# Reading a nanobody interface, one change at a time

The target was the No apical meristem-associated C-terminal domain-containing protein from Dorcoceras hygrometricum, and the binder was a 112-residue nanobody (VHH). The starting design did not settle into any reliable position on the target. All structures and binding effects here are computed estimates that would need testing at the bench.

Target sequence: MKEGHRDLLNVLQQGSTDLQQNYDIRMLELQNEKKKLEIQQQKIALATLQEENKILYIDLNTIGEPEVRDMVRKERAKILQKRNAARDQQEHETFGNYFGDLGGSGSNLGDY

Starting nanobody: EVQLVESGGGLVQAGGSLRLSCVASGIINFINLAAWYRQPPGNERDWVATIFGESTYEADSVKGRFTVSRDNAKNTLYLQMNSLEPEDTATYYCWDYFNRIWGQGTLVTVSS

Structure prediction before any mutation:
Amino acid sequence: MKEGHRDLLNVLQQGSTDLQQNYDIRMLELQNEKKKLEIQQQKIALATLQEENKILYIDLNTIGEPEVRDMVRKERAKILQKRNAARDQQEHETFGNYFGDLGGSGSNLGDY
Amino acid sequence: EVQLVESGGGLVQAGGSLRLSCVASGIINFINLAAWYRQPPGNERDWVATIFGESTYEADSVKGRFTVSRDNAKNTLYLQMNSLEPEDTATYYCWDYFNRIWGQGTLVTVSS
């Protein structure tokens, strides 16, 4: 008598549980793909830094063509400008966090 | 050990096009800073084009006609040569600025 109602209710509850488990699996898959993308981006960034280091460490006097030497000099300047901007941003974030703990009121060090 | 191998040279009519390739072995991303040079018969070796990162630089004599590019997956440097003139007749070499090595060259002959 009441087993028929319970069996139907169990089927409906099992369907809802299955949908939730499928959703959870798909969310984990998306999180894993996000992590794979982040790792790939880190590998590309590392490869970029390594190639930039080759440019920064070449002796310009070993480049025989003045036009090529000037182009390398300009690109080195771009690399250094990019790295100085990144270093300043990192120091700003670290410095702001440090003084945020110490000062607490109206520190202007985070404004730059 | 690093080796550079050029290919794609040959005989072409004036106004024609060729694409040269330079395949590198023994290094990863050799083509981040690399160049094409050419040596006309009986003359000194002249700079043609340089690729550095996403930037390209061409000698005035070939600007607008020649395009340097790369394929990192194949570790290959390309030179697309359009609107060829008899003055473009030369042996073309690729150059690796870091290892200071030349390829063996590929001959391009442009007939009038």

Residues are numbered sequentially along each chain, not by an antibody scheme. Every change was made in the binder, and each mutant was compared with the parent sequence, meaning the best design up to that point.

## 1. F98D

The binder's F98, in CDR3, had no assignable contacts because the parent's placement was uncertain. With F98D in place, predicted binding was weaker than for the parent sequence. The mutant's placement was also uncertain, so no contact explained the loss, and F98 stayed.

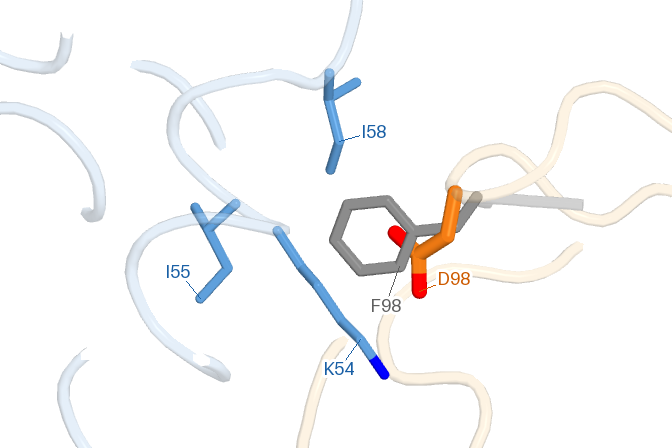
F98D near target K54, I55 and I58, with the old side chain in gray, the new one in orange and target residues in blue. Dashes in these pictures mark polar contacts in a single prediction; the text follows the consensus of the predictions, so the two can differ.

## 2. F98I

The same phenylalanine was next replaced with isoleucine. With F98I introduced, computed affinity held about steady, and the change was not adopted. The complex remained poorly defined, but the contrast with aspartate hinted that hydrophobic character mattered here.

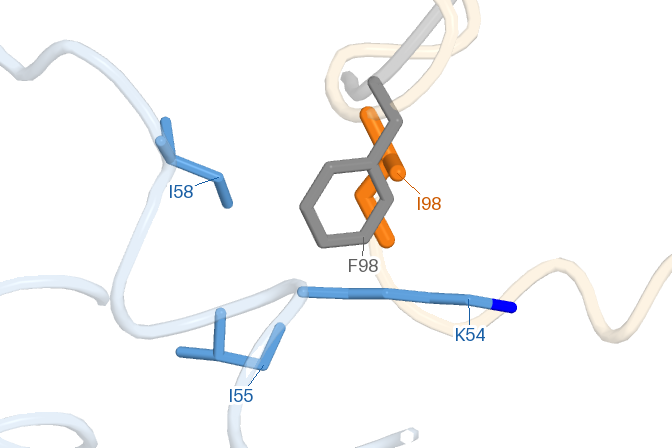
F98I with target K54, I55 and I58.

## 3. Y57L

The binder's Y57, in CDR2, likewise had no known partners. Y57L appeared beneficial to predicted binding and became part of the parent sequence. The nanobody now took up a defined position, with L57 against the target's E67, V68 and M71. Leucine plausibly suited this helical patch, where valine, methionine and the carbon stem of glutamate offer a nonpolar surface.

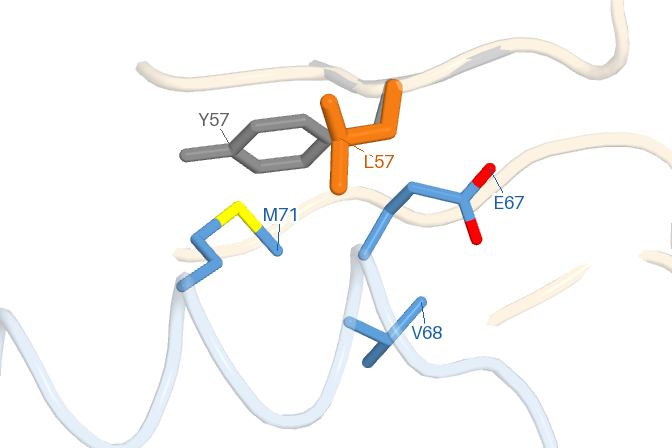
Y57L with target E67, V68 and M71, the old binder superimposed on the new pose.

## 4. Y97P

In CDR3, the binder's Y97 rested on target I63 and V68. The modelled affinity of the Y97P mutant came out behind the parent's, so tyrosine stayed. Proline only grazed target I58, T62 and I63, and binder Y37 lost its packing with target E65. New contacts, from binder L33 to target I63 and a salt bridge from binder R100 to target D59, did not compensate. Proline probably covered too little surface, and its rigid backbone may have reshaped the loop.

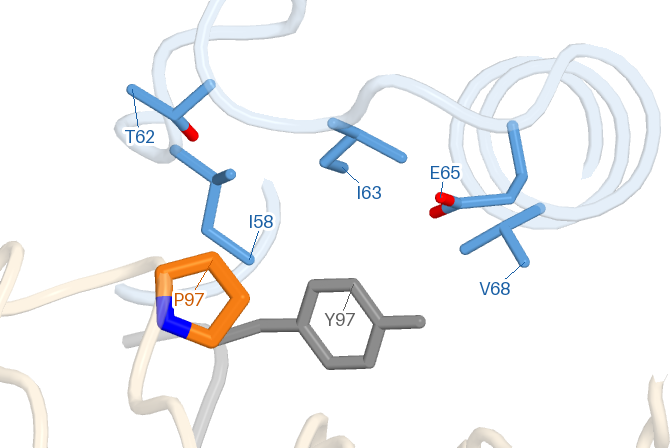
Y97P with target I58, T62, I63, E65 and V68.

## 5. I28L

The binder's I28, in CDR1, made no lasting contact with the target. Grafting I28L onto the parent sequence left its predicted grip essentially unchanged. Leucine did not engage the target either, as might be expected for a conservative swap outside the interface. It was not kept.

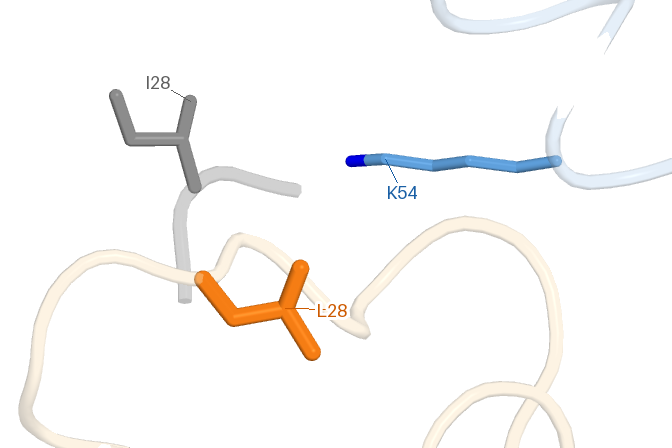
I28L with target K54, the old binder superimposed on the new pose.

## 6. T50D

The binder's T50, in CDR2, lay against target V68. With T50D engineered in, the nanobody was predicted to be a far looser partner, and the change was dropped. The mutant had no dependable placement. Aspartate is close to threonine in size, but burying its charge against valine would likely cost hydration with nothing in return.

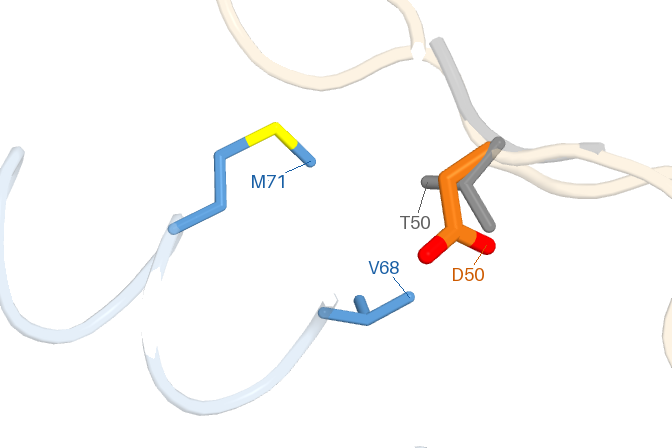
T50D with target V68 and M71, the mutant superimposed on the parent's pose.

## 7. T50M

Methionine offered a longer, uncharged replacement for the threonine touching target V68. With T50M in place, computed binding was much weaker than for the parent sequence. Again no clear binding position emerged. Charge could not explain this loss, which suggested that space was also limited. T50 was retained.

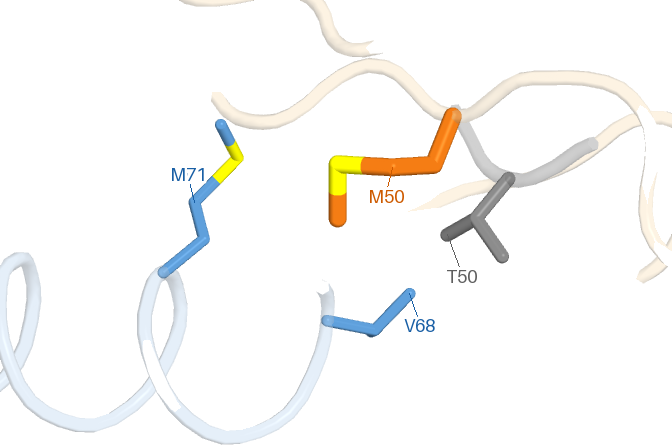
T50M with target V68 and M71.

## 8. L57F

The binder's L57 sat on target E67, V68 and M71. With L57F introduced, predicted affinity stayed about level, and leucine was kept. Phenylalanine reached the same residues, although binder Y37 lost its packing with target E65, and binder W47 and Y97 theirs with target V68. Since a ring was tolerated, the original tyrosine's drawback may have been its hydroxyl more than its bulk.

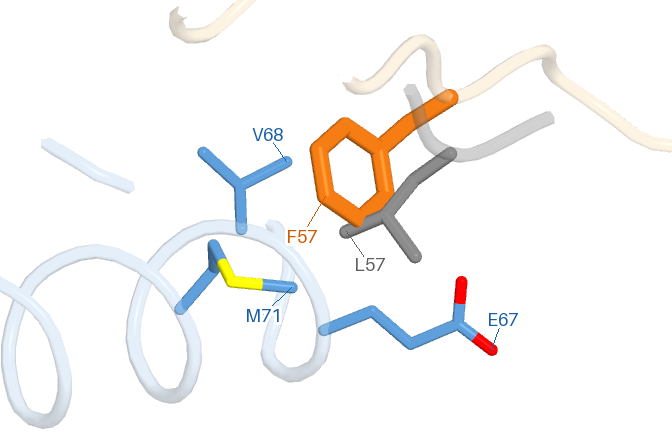
L57F with target E67, V68 and M71.

## 9. F98D

This change was revisited in the L57 background, where the binder's F98 leaned on target K54. F98D appeared detrimental to modelled binding and was discarded. The mutant had no well-defined placement. Aspartate beside lysine might look attractive, but the ring was probably using the lysine's hydrocarbon stem, which a short carboxylate covers poorly.

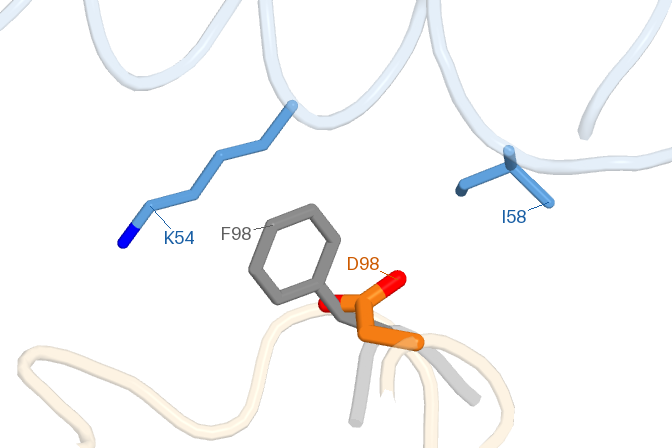
F98D with target K54 and I58.

## 10. T50F

Here an aromatic ring replaced the binder's T50, next to target V68. The predicted affinity of the T50F mutant came out far behind the parent's. The complex again became ill defined, consistent with too little room for a large side chain. Threonine remained.

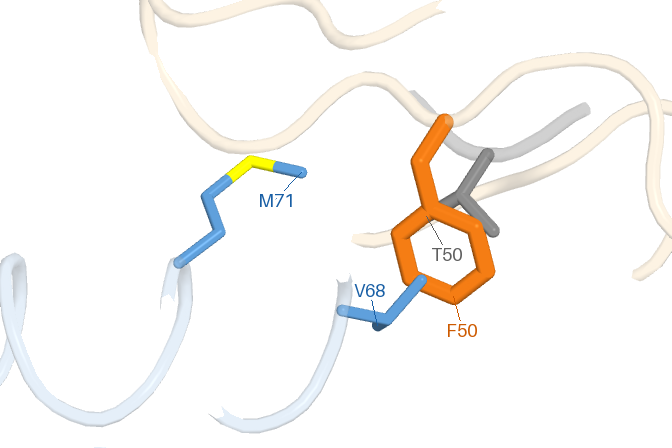
T50F with target V68 and M71.

## 11. L33F

The binder's L33, in CDR1, touched only target V72. Grafting L33F onto the parent sequence improved its predicted grip, and the change was carried forward. Phenylalanine kept V72 and also reached target I58, I63 and V68. The broader ring seemed to fill a hydrophobic hollow between the target's loop and helix that leucine had left partly empty.

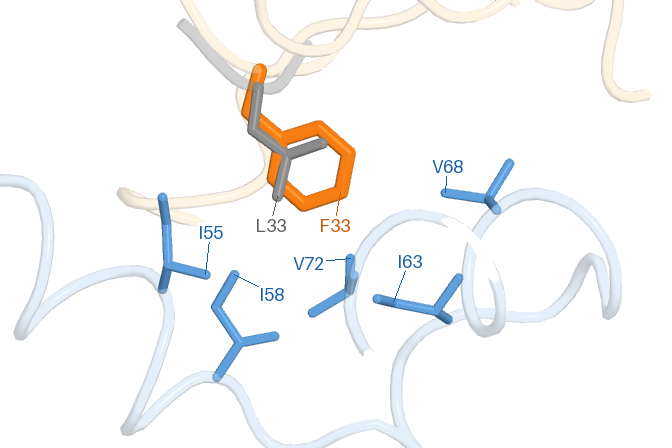
L33F with target I55, I58, I63, V68 and V72.

## 12. F52L

In CDR2, the binder's F52 lay across target I55, M71, V72 and E75. With F52L engineered in, the nanobody was predicted to be a tighter partner, and L52 joined the parent sequence. Leucine touched the same residues, while binder T50 gained target M71 and binder L57 lost target V68. These contacts did not clearly explain the gain, though a smaller side chain may have let the surfaces settle together better.

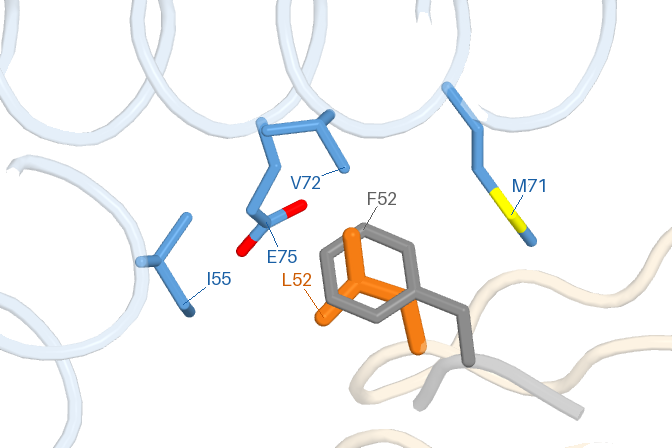
F52L with target I55, M71, V72 and E75.

## 13. N99R

The binder's N99, in CDR3, had no persistent partner on the target. With N99R in place, computed binding was about the same as for the parent sequence. Arginine brought a positive charge near target K54, but both flexible side chains may have had enough water around them to soften the repulsion. Asparagine stayed.

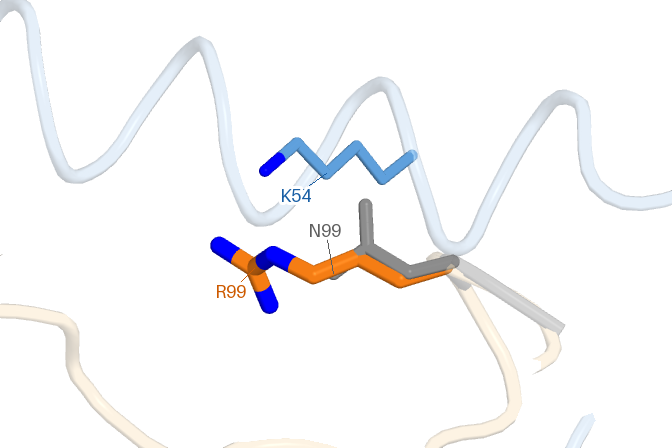
N99R with target K54.

## 14. I28D

The binder's I28 still had no steady contact with the target. With I28D introduced, modelled affinity held roughly steady. Aspartate also stayed clear, and binder R100 lost its contact with target T62 at little apparent cost. Position 28 seemed to lie outside the interface, and the change was not retained.

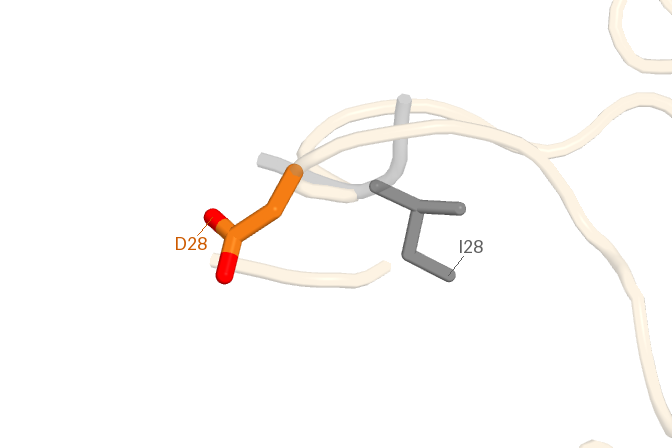
I28D, the old binder superimposed on the new pose, with no target residue close enough to draw.

## 15. E54D

The binder's E54, in CDR2, did not consistently touch the target. E54D appeared inconsequential for predicted binding and was left out. The shorter acid found no partner either, and binder R100 again came away from target T62. Shortening an unengaged side chain while keeping its charge probably altered little that mattered.

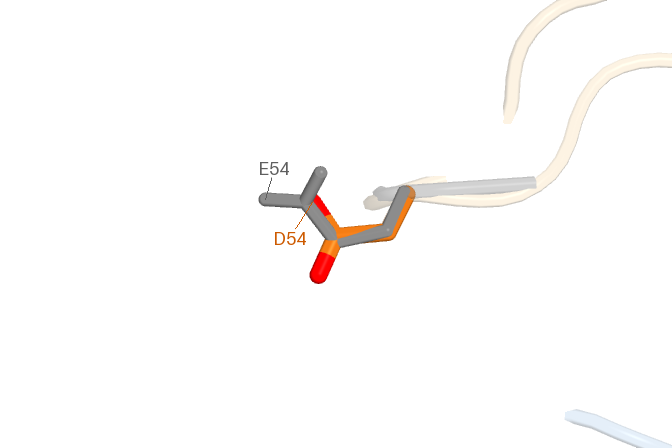
E54D, with no target residue close enough to draw.

## 16. F98D

In the parent sequence carrying F33, L52 and L57, the binder's F98 covered target K54, I55 and I58. The computed affinity of the F98D mutant came out behind the parent's, so F98 was kept. Aspartate made no stable contact, not even a salt bridge to K54, and new packing between binder W47 and target E67 did not make up the difference. The loss of nonpolar coverage was the likely cause.

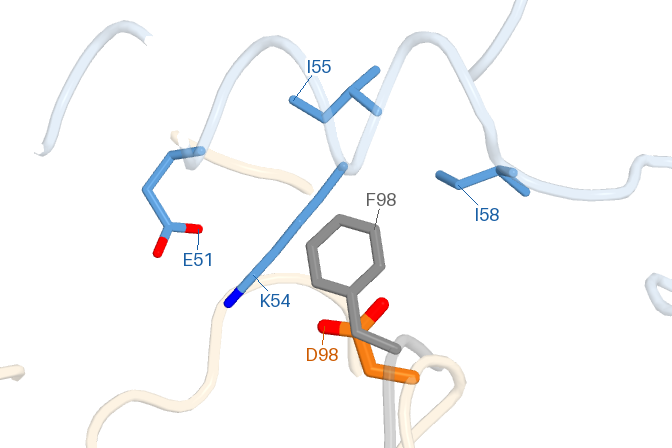
F98D with target E51, K54, I55 and I58.

## 17. T50L

The binder's T50 now touched both V68 and M71 of the target. Grafting T50L onto the parent sequence greatly loosened its predicted grip, and threonine stayed. Leucine met the same residues, but binder Y37 lost its hydrogen bond and packing with target E65, and binder W47 left target V68. Hydrogen bonds formed from binder N32 and S55 to target E51 and E75, respectively, and binder Y97 reached target I58. The extra bulk probably shifted the nanobody and pulled its framework away, a cost these additions did not repay.

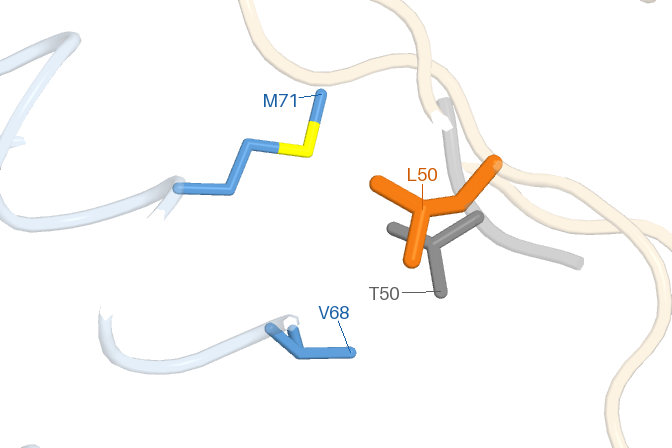
T50L with target V68 and M71.

## 18. F33Y

The binder's F33 nestled among target I58, I63, V68 and V72. With F33Y engineered in, the nanobody was predicted to be a looser partner, and the change was not kept. Tyrosine instead hydrogen-bonded to the backbone of target E51 and lay against E51, K54, I55 and I58. Binder F98 lost target I55 and I58, and binder R100 lost target T62, while N32, S55 and Y97 gained the same contacts as with T50L. The hydroxyl probably drew the ring out of its hydrophobic hollow toward a polar partner, disturbing F98.

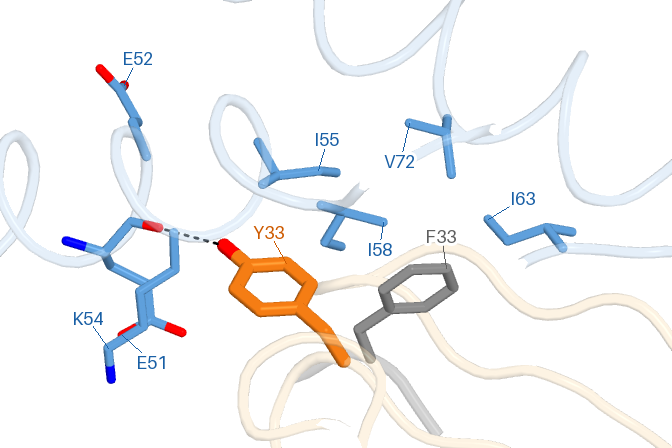
F33Y with target E51, E52, K54, I55, I58, I63 and V72.

## What this target wants from a binder

The best design carried L33F/F52L/Y57L. Its predicted binding was far better than that of the starting design, although the modelled interface was only moderately certain.

Final nanobody: EVQLVESGGGLVQAGGSLRLSCVASGIINFINFAAWYRQPPGNERDWVATILGESTLEADSVKGRFTVSRDNAKNTLYLQMNSLEPEDTATYYCWDYFNRIWGQGTLVTVSS

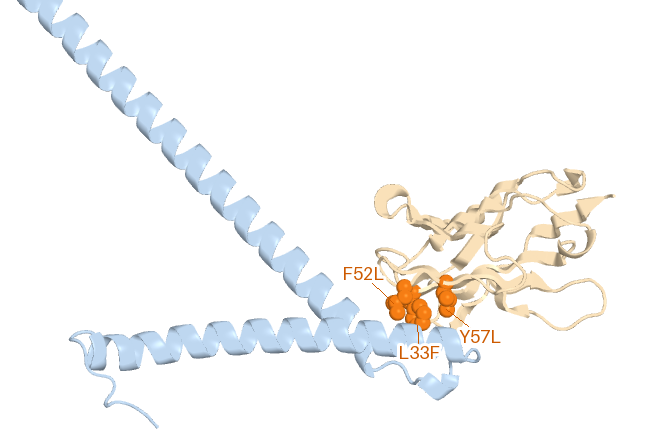
The whole final complex, with the target in pale blue, the binder in pale orange and side chains that differ from the start as orange spheres.

The predictions favored nonpolar coverage of the target's helical I55, V68, M71 and V72 and its loop residues I58 and I63. In the binder, position 33 did best with phenylalanine, position 52 with leucine, and position 57 with leucine or phenylalanine. Position 50 favored its small, neutral threonine over every replacement tried.

In CDR3, the models preferred tyrosine to proline at 97 and a hydrophobic side chain at 98, ideally keeping phenylalanine, since isoleucine was tried only in the unsettled starting design. Framework Y37, hydrogen-bonded to target E65, and W47, against target E65 and V68, also supported the interface, though neither was varied. Binder F30 and R100 added contacts with target E51 and T62, respectively, while the changes at 28, 54 and 99 made little difference.

The predictions argued against bulk or negative charge at 50, aspartate at 98, proline at 97 and tyrosine at 33 or 57. Overall they favored closely fitted hydrophobic side chains, and new hydrogen bonds or salt bridges did not make up for disturbed packing.